The target is an acyl carrier protein from Streptomyces.

Target sequence: MPTDTEPAMPTDSGVPTDAEPVDSRSMAVDCGSMAVDVARIVADLLDVDQAGLTPATLLADIEGWDSVNQLRLLLHLERDLSAPLDYDRFLSAASLADLVLLARHTAAGTA

Starting antibody Fv, numbered sequentially along each chain: VH: EVKLVESGGDLVKPGGSLKLSCAASGFTFLSYLISWVRQTPDKRLEWVATIIAKNDKTYYPDSVKGRFTISRDNAKNTLYLQIDSLKSEDTAIYFCAREGGPVGMGYWGQGTSVTVSS VL: DIVMTQSPATLSVTPGDRVSLSCRASQTVGRRVHWYQQKSHESPRLLIKFAKTLESGIPSRFSGSGSGSDFTLSINSVEPEDVGVYYCQNEKGIYSTFGGGTKLEIK

This is the structural model for those sequences.
């Protein structure tokens, strides 16, 4: 029986889609007709193995992370989402989970 | 299809100025890094400028900083390279190149030739 | 600045040969090395990114290897159409440095 693959229930009183937890199975973000795989984009940009990336992975711990690659990541995400990301939230993102939550929020706003 | 077309190369005197153009099509111009790379007569390649349209930041190697200015006209999907205080060492074929996504220079124009001759 | 040194400067081969082109960085650069091919009268074409990853549309006879400071581009069976100059490039953030090139020619 898989016990560690079930999504956690939200702890808030509401049920917004952007409040759902991020786990290793759900780092892809639906944006209409296509899925945006945040972990794959980060892995491709920074030349790391996607299998080693988890929601808890800190961007700053990934080899090659710097302010230029941070901006290249922003551009890549916006291209795949076909929508601008909130710049202050993007700059504040520390983990892959933070990026996924931001991308979900952006995709939900364009639906 | 992605297409980049350079123009504006010419024969110029040392100390002069020249403005090169790169007309872009087949992609969302503002969503990519676009660079100028030159090829000198000895066939060496040298990166000389990049612009990030998102934050309007420009980047140059020390060898050309202060003399080269990269810019863009978004309405025309056109990138420019202004070259001031031209030197004989600036003689080269100038290419514009777009990032391949996520890295590397995946798309290149045909180049435009600049000759600086006294 | 990082210096990228390519050797040999010229490599003369017979079709069908396996060849290796060397690129050495003056400092460790991880796997942030890309390879380009420039045929006569053409612009450069990206062959390999991140030392090993073949760009879409590039024939499988090309491969790349290396990490740190020593990198190799290999062609496992050279064809006449492979004549040209091959460049390695280090890309650190936005800043880019190219090697001096290796000219591949057919005997």
């Amino acid at each position: 029986m898989p016990t560690d693959t079930e999504p956690a229930m939200p702890t808030d009183s509401g049920v917004p889609t952007d409040a759902e937890p991020v786990d290793s199975r759900s780092m892809a973000v639906d944006c209409g007709s296509m899925a945006v795989d945040v972990a794959r984009i980060v892995a491709d940009l920074l030349d790391v193995d996607q299998a080693g990336l988890t929601p808890a992975t800190l961007l700053a711990d990934i080899e090659g992370w710097d302010s230029v690659n941070q901006l290249r990541l922003l551009l890549h995400l916006e291209r795949d989402l076909s929508a601008p990301l909130d710049y202050d939230r993007f700059l504040s993102a520390a983990s892959l989970a933070d990026l996924v939550l931001l991308a979900r929020h952006t995709a939900a706003g364009t639906a | 299809e992605v297409k980049l077309v350079e123009s504006g190369g010419d024969l110029v005197k040392p100390g002069g100025s020249l403005k090169l153009s790169c007309a872009a099509s087949g992609f969302t111009f503002l969503s990519y890094l676009i660079s100028w790379v030159r090829q000198t007569p000895d066939k060496r390649l040298e990166w000389v400028a990049t612009i990030i349209a998102k934050n309007d930041k420009t980047y140059y190697p020390d060898s050309v900083k202060g003399r080269f200015t990269i810019s863009r006209d978004n309405a025309k999907n056109t990138l420019y390279l202004q070259i001031d205080s031209l030197k004989s060492e600036d003689t080269a074929i100038y290419f514009c190149a777009r990032e391949g996504g996520p890295v590397g220079m995946g798309y290149w124009g045909q180049g435009t030739s600049v000759t600086v001759s006294s | 600045d990082i210096v990228m040194t390519q050797s040999p400067a010229t490599l003369s081969v017979t079709p069908g040969d396996r060849v290796s082109l060397s690129c050495r960085a003056s400092q460790t650069v991880g796997r942030r090395v890309h390879w380009y091919q420039q045929k006569s009268h053409e612009s450069p074409r990206l062959l390999i990114k991140f030392a090993k990853t073949l760009e879409s549309g590039i024939p499988s006879r090309f491969s790349g290897s290396g990490s740190g400071s020593d990198f190799t581009l290999s062609i496992n069976s050279v064809e006449p159409e492979d004549v040209g100059v091959y460049y390695c490039q280090n890309e650190k953030g936005i800043y880019s440095t190219f090697g001096g090139g290796t000219k591949l020619e057919i005997k």

Every structure and every verdict on binding here comes from prediction, not measurement.

The first design pairs two heavy-chain mutations, H:I52H and H:V103I, and its predicted affinity for the target is maintained. H:His52 rests against target Leu71 as the isoleucine does, while H:Ile103, like the valine, only grazes target Leu45 and Arg72. Nearby contacts shift, with H:Ala53 reaching target Leu75 and H:Pro102 leaving target Asp44 and Leu45, to no net benefit. The starting antibody remains the parent, the best design so far and the base for the next mutation.

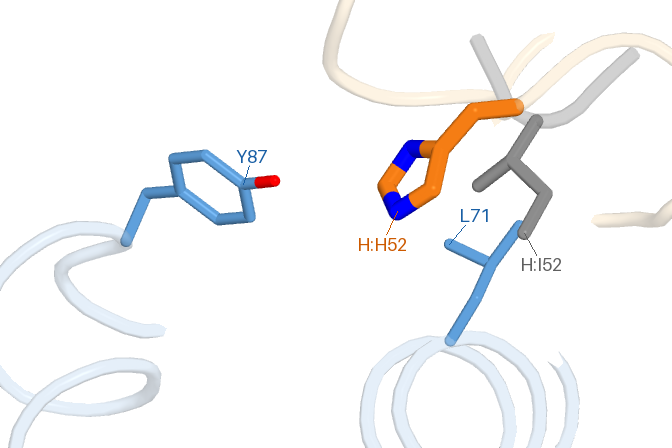
H:I52H near target Leu71 and Tyr87, with the old binder laid onto the new pose, the old side chain in gray, the new one in orange and target residues in blue. Only one of the repeated predictions is pictured each time, with dashes for its possible hydrogen bonds; only those that persist from model to model count as bonds in the text.

Relative to the parent, H:T58K is predicted to do essentially nothing to binding. Neither threonine nor lysine keeps a steady contact with the target from this CDR-H2 position, so the added charge probably has nothing to act on. The parent is kept.

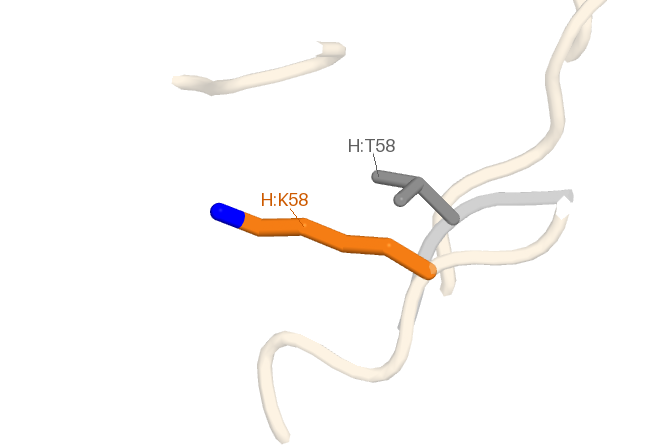
H:T58K, with no target residue close enough to be drawn.

My read on H:L33F is a probable gain in predicted affinity. In CDR-H1, H:Leu33 lies against target Arg72 alone, whereas the phenylalanine also reaches Val68, Leu71 and Leu75. These residues line one face of a target helix, and the broad ring seems to cover nonpolar surface that leucine cannot span. This design becomes the parent.

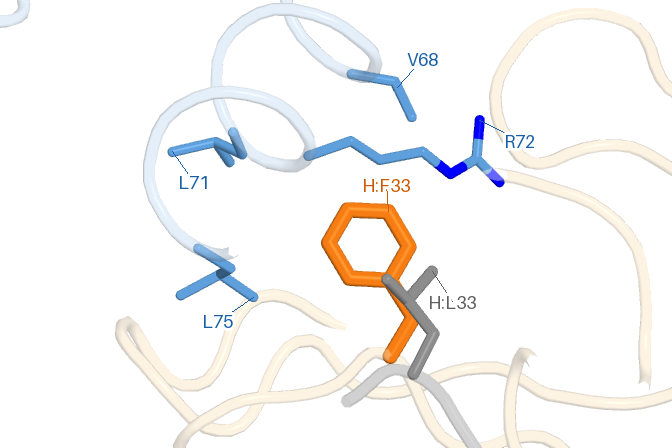
H:L33F with target Val68, Leu71, Arg72 and Leu75.

With the light-chain mutation L:G93K, the binder's modelled hold on the target is unchanged. L:Gly93, in CDR-L3, makes a backbone hydrogen bond to target Arg72. The lysine gives this up and lies against target Asp66, without forming a salt bridge. The exchange appears roughly even, and the glycine stays.

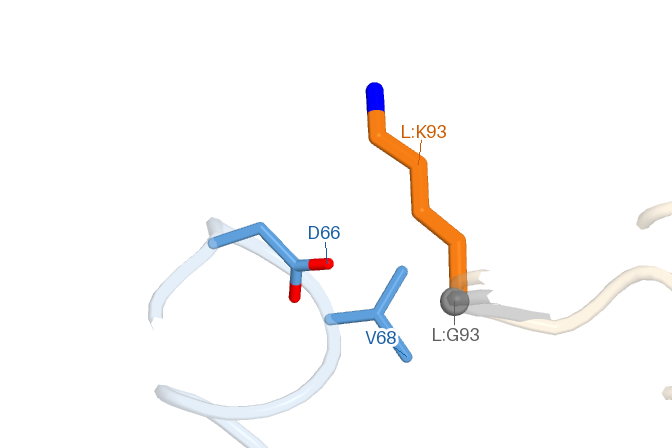
L:G93K with target Asp66 and Val68.

The computed binding outlook for L:G93I is likely negative. Isoleucine contacts target Asp66 and Val68 and loses the hydrogen bond to Arg72. Lysine loses that bond without penalty, so the cost may instead come from fitting a stiff, beta-branched, nonpolar residue into the loop beside an aspartate. The mutation is dropped.

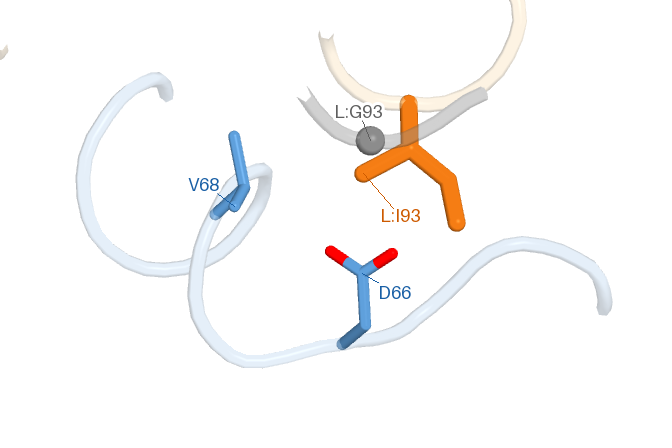
L:G93I with target Asp66 and Val68.

The L:R31F design's predicted affinity for the target decreases. L:Arg31, in CDR-L1, forms a salt bridge with Asp47 in a target loop, and the phenylalanine hardly reaches that residue. The lost charge pair is one possible cause, and a bulky nonpolar ring in a polar spot is another. The parent stands.

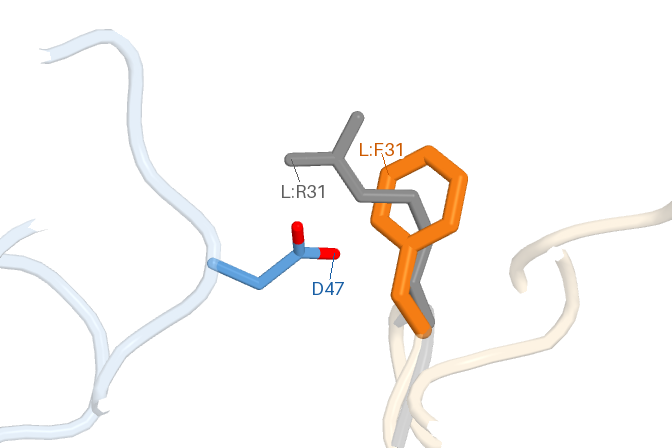
L:R31F with target Asp47.

Combining H:S31T with L:R31F is predicted to reduce binding sharply relative to the parent. In the parent, H:Ser31 sits against target Arg79 and makes a backbone hydrogen bond to it, while L:Arg31 pairs with target Asp47. The double mutant yields no reliable pose, so its contacts cannot be read. It fares worse than L:R31F alone, which suggests that the threonine adds harm, at least in this combination. Neither mutation is kept.

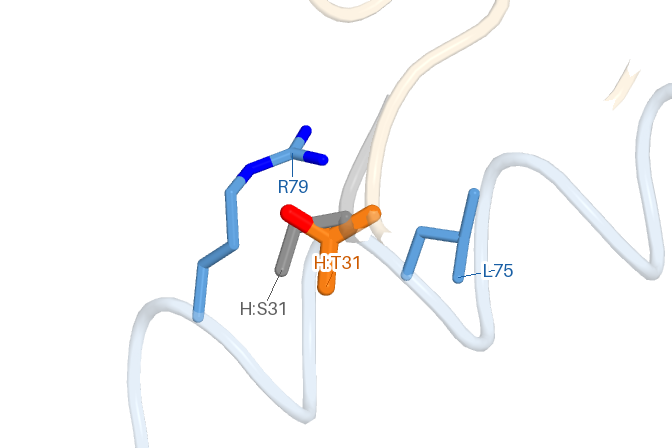
H:S31T with target Leu75 and Arg79.

I read H:S31Y as a probable loss in predicted affinity. The tyrosine gives up serine's packing and backbone hydrogen bond with target Arg79 and only brushes Leu75 and Glu78. Across the interface, L:Phe50 also loses touch with target Asp47. Together with the threonine result, this suggests that a small residue lets CDR-H1 settle close to the helix. The serine is retained.

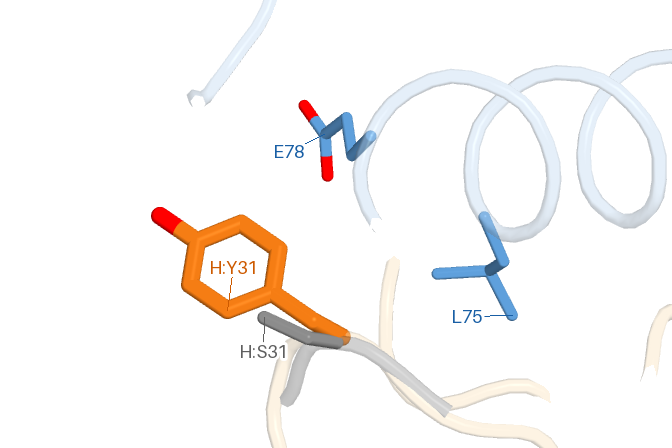
H:S31Y with target Leu75 and Glu78, the old binder laid onto the new pose.

In the L:R31G design, the binder's hold on the target is expected to stay about the same. Glycine loses the salt bridge to target Asp47 and makes no lasting contact in its place. That bridge therefore looks dispensable, and the trouble with L:R31F more likely lies in the ring it adds than in the charge it removes. With nothing gained, the parent keeps its arginine.

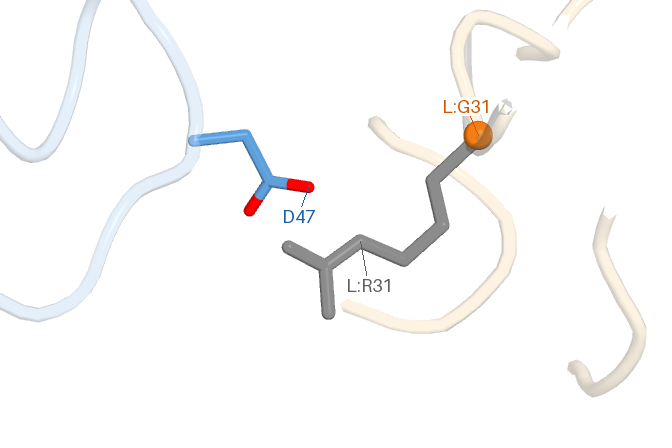
L:R31G with target Asp47.

For H:K54S, the predicted binding outlook is strongly negative. H:Lys54, in CDR-H2, lies along target Leu75 and forms a salt bridge with Glu78, a pairing that suits its long aliphatic stem and charged tip. Serine is presumably too short for either job, though the modelled complex is too uncertain to show what it does. The lysine stays.

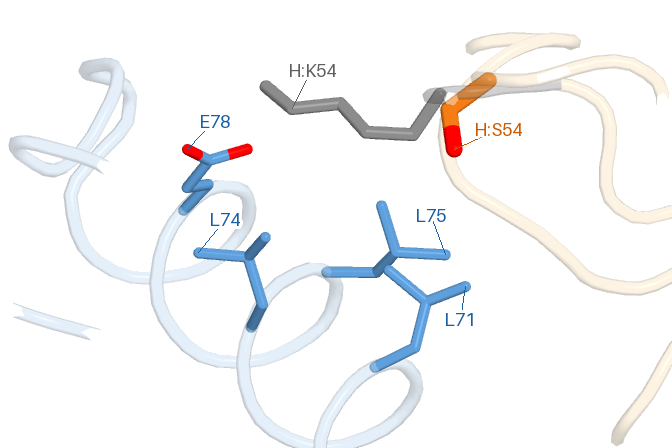
H:K54S with target Leu71, Leu74, Leu75 and Glu78.

The H:I52M design's computed affinity for the target falls. Methionine meets target Leu71 just as isoleucine does, and H:Ala53 even gains a contact with target Leu75, so the contacts do not explain the loss. The more flexible side chain may cost more to hold in place. The parent is unchanged.

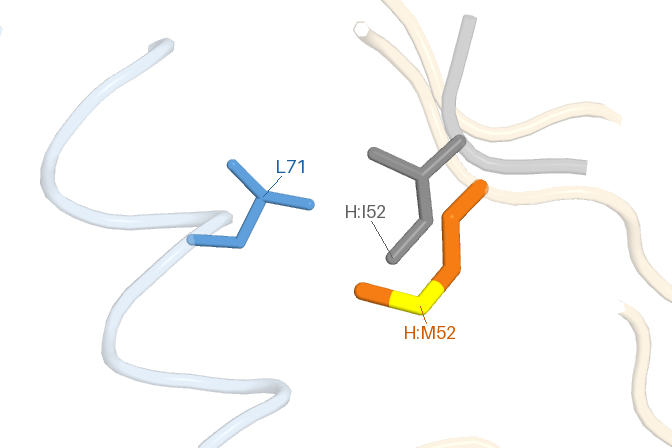
H:I52M with target Leu71.

Compared with the parent, H:N55V is predicted to improve binding greatly. H:Asn55 only skims target Leu71 and Tyr87, whereas valine settles against both, and H:Lys57 now reaches that leucine too. Replacing a polar amide with a compact nonpolar group plausibly extends the hydrophobic patch around target Leu71. The gain comes even though H:Glu99 loses its salt bridge to target Arg72. This design, carrying H:L33F and H:N55V, is the new parent.

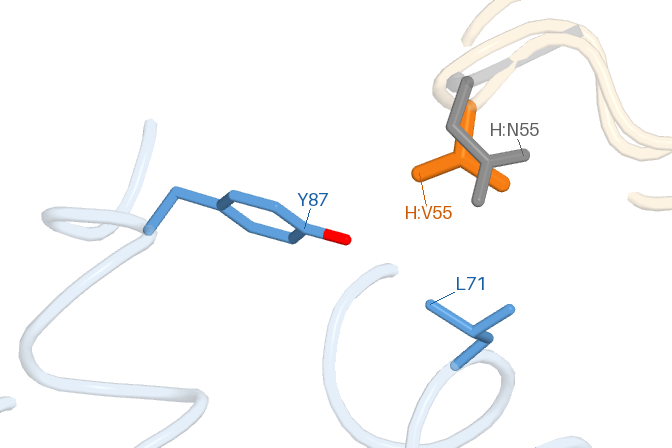
H:N55V with target Leu71 and Tyr87.

My read on L:G93S is that it probably makes no real difference to predicted affinity. Serine has no stable target contact and loses glycine's backbone hydrogen bond to target Arg72. Meanwhile H:Pro102 picks up a backbone hydrogen bond to the same arginine, which may compensate. The mutation is not carried forward.

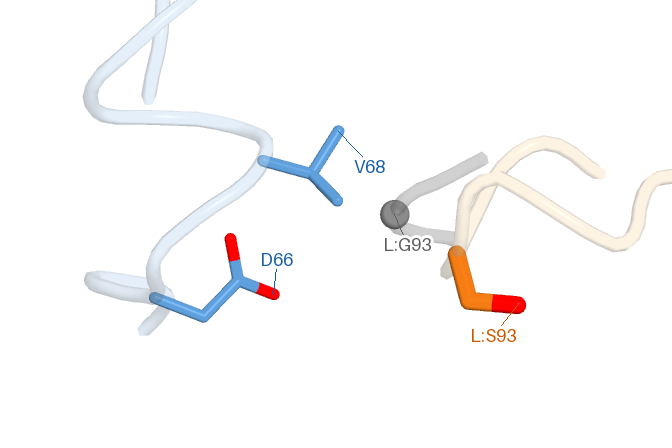
L:G93S with target Asp66 and Val68.

With H:L30I and H:I52F together, the binder's modelled hold on the target is weaker. H:Ile30, like the leucine it replaces, is only just in reach of target Leu75. H:Phe52 keeps the contact with target Leu71 and adds Leu75, so the contacts offer no clear reason for the decline. A second ring might crowd the surface that H:Phe33 already covers, but neither mutation is tested alone. Both are dropped.

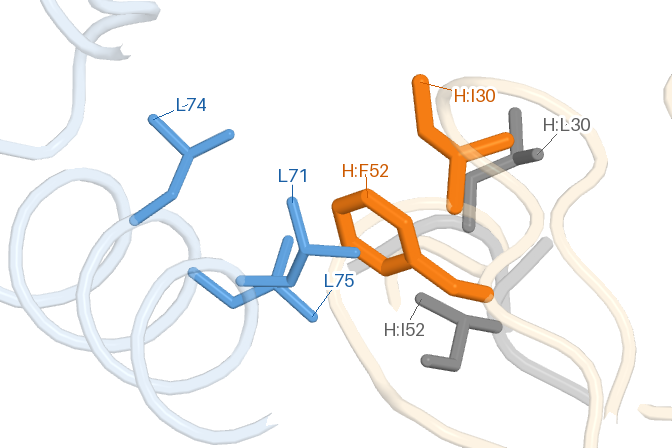
H:I52F and H:L30I with target Leu71, Leu74 and Leu75.

For H:G101E with L:E91Q, the computed binding outlook is likely positive. In CDR-H3, H:Gly101 scarcely meets target Arg79, whereas the glutamate forms a salt bridge with it and a hydrogen bond to target His76. In CDR-L3, L:Gln91 gives up the salt bridge that L:Glu91 makes with target Arg72 and keeps only a glancing contact. H:Glu99 switches its salt bridge from target Arg79 to Arg72, so each arginine still has an acidic partner. Elsewhere, H:Pro102 regains target Asp44, and L:Arg31 loses its packing against target Asp47. The rearranged charges and the new bond to the histidine may explain the gain, though neither mutation can be credited alone. Both are kept.

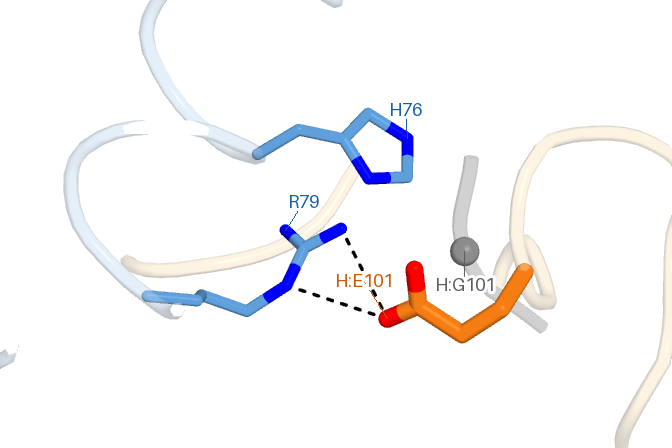
H:G101E with target His76 and Arg79.

This last design is the best overall. It carries H:L33F, H:N55V, H:G101E and L:E91Q, has a confidently modelled interface, and is predicted to bind far better than the starting antibody.

Final sequence: VH: EVKLVESGGDLVKPGGSLKLSCAASGFTFLSYFISWVRQTPDKRLEWVATIIAKVDKTYYPDSVKGRFTISRDNAKNTLYLQIDSLKSEDTAIYFCAREGEPVGMGYWGQGTSVTVSS VL: DIVMTQSPATLSVTPGDRVSLSCRASQTVGRRVHWYQQKSHESPRLLIKFAKTLESGIPSRFSGSGSGSDFTLSINSVEPEDVGVYYCQNQKGIYSTFGGGTKLEIK

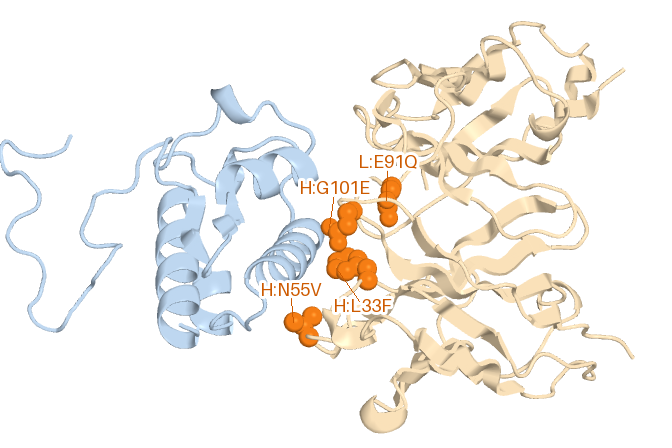
The whole final complex, with the target in pale blue, the binder in pale orange and the side chains that differ from the start as orange spheres.

Against this target, the predictions favor nonpolar cover for the helical surface formed by Val68, Leu71, Leu75 and Tyr87. The clearest gains come from an aromatic ring at H:Phe33 and a compact hydrophobic side chain at H:Val55, with H:Ile52 and L:Ile94 alongside. Around that patch they favor complementary charges: a long basic side chain at H:Lys54 for target Glu78, and acids at H:Glu99 and H:Glu101 for target Arg72 and Arg79, accompanied by a neutral L:Gln91. A small residue, H:Ser31, suits the close approach to target Arg79.

The predictions argue against shortening H:Lys54 to serine, enlarging H:Ser31, or replacing H:Ile52 with methionine or perhaps phenylalanine. They also disfavor bulky nonpolar replacements for L:Arg31 and L:Gly93, which face the target's loop residues Asp47 and Asp66. Those two binder positions tolerate small or polar residues, while added nonpolar surface pays off only where it fits against the target's helices.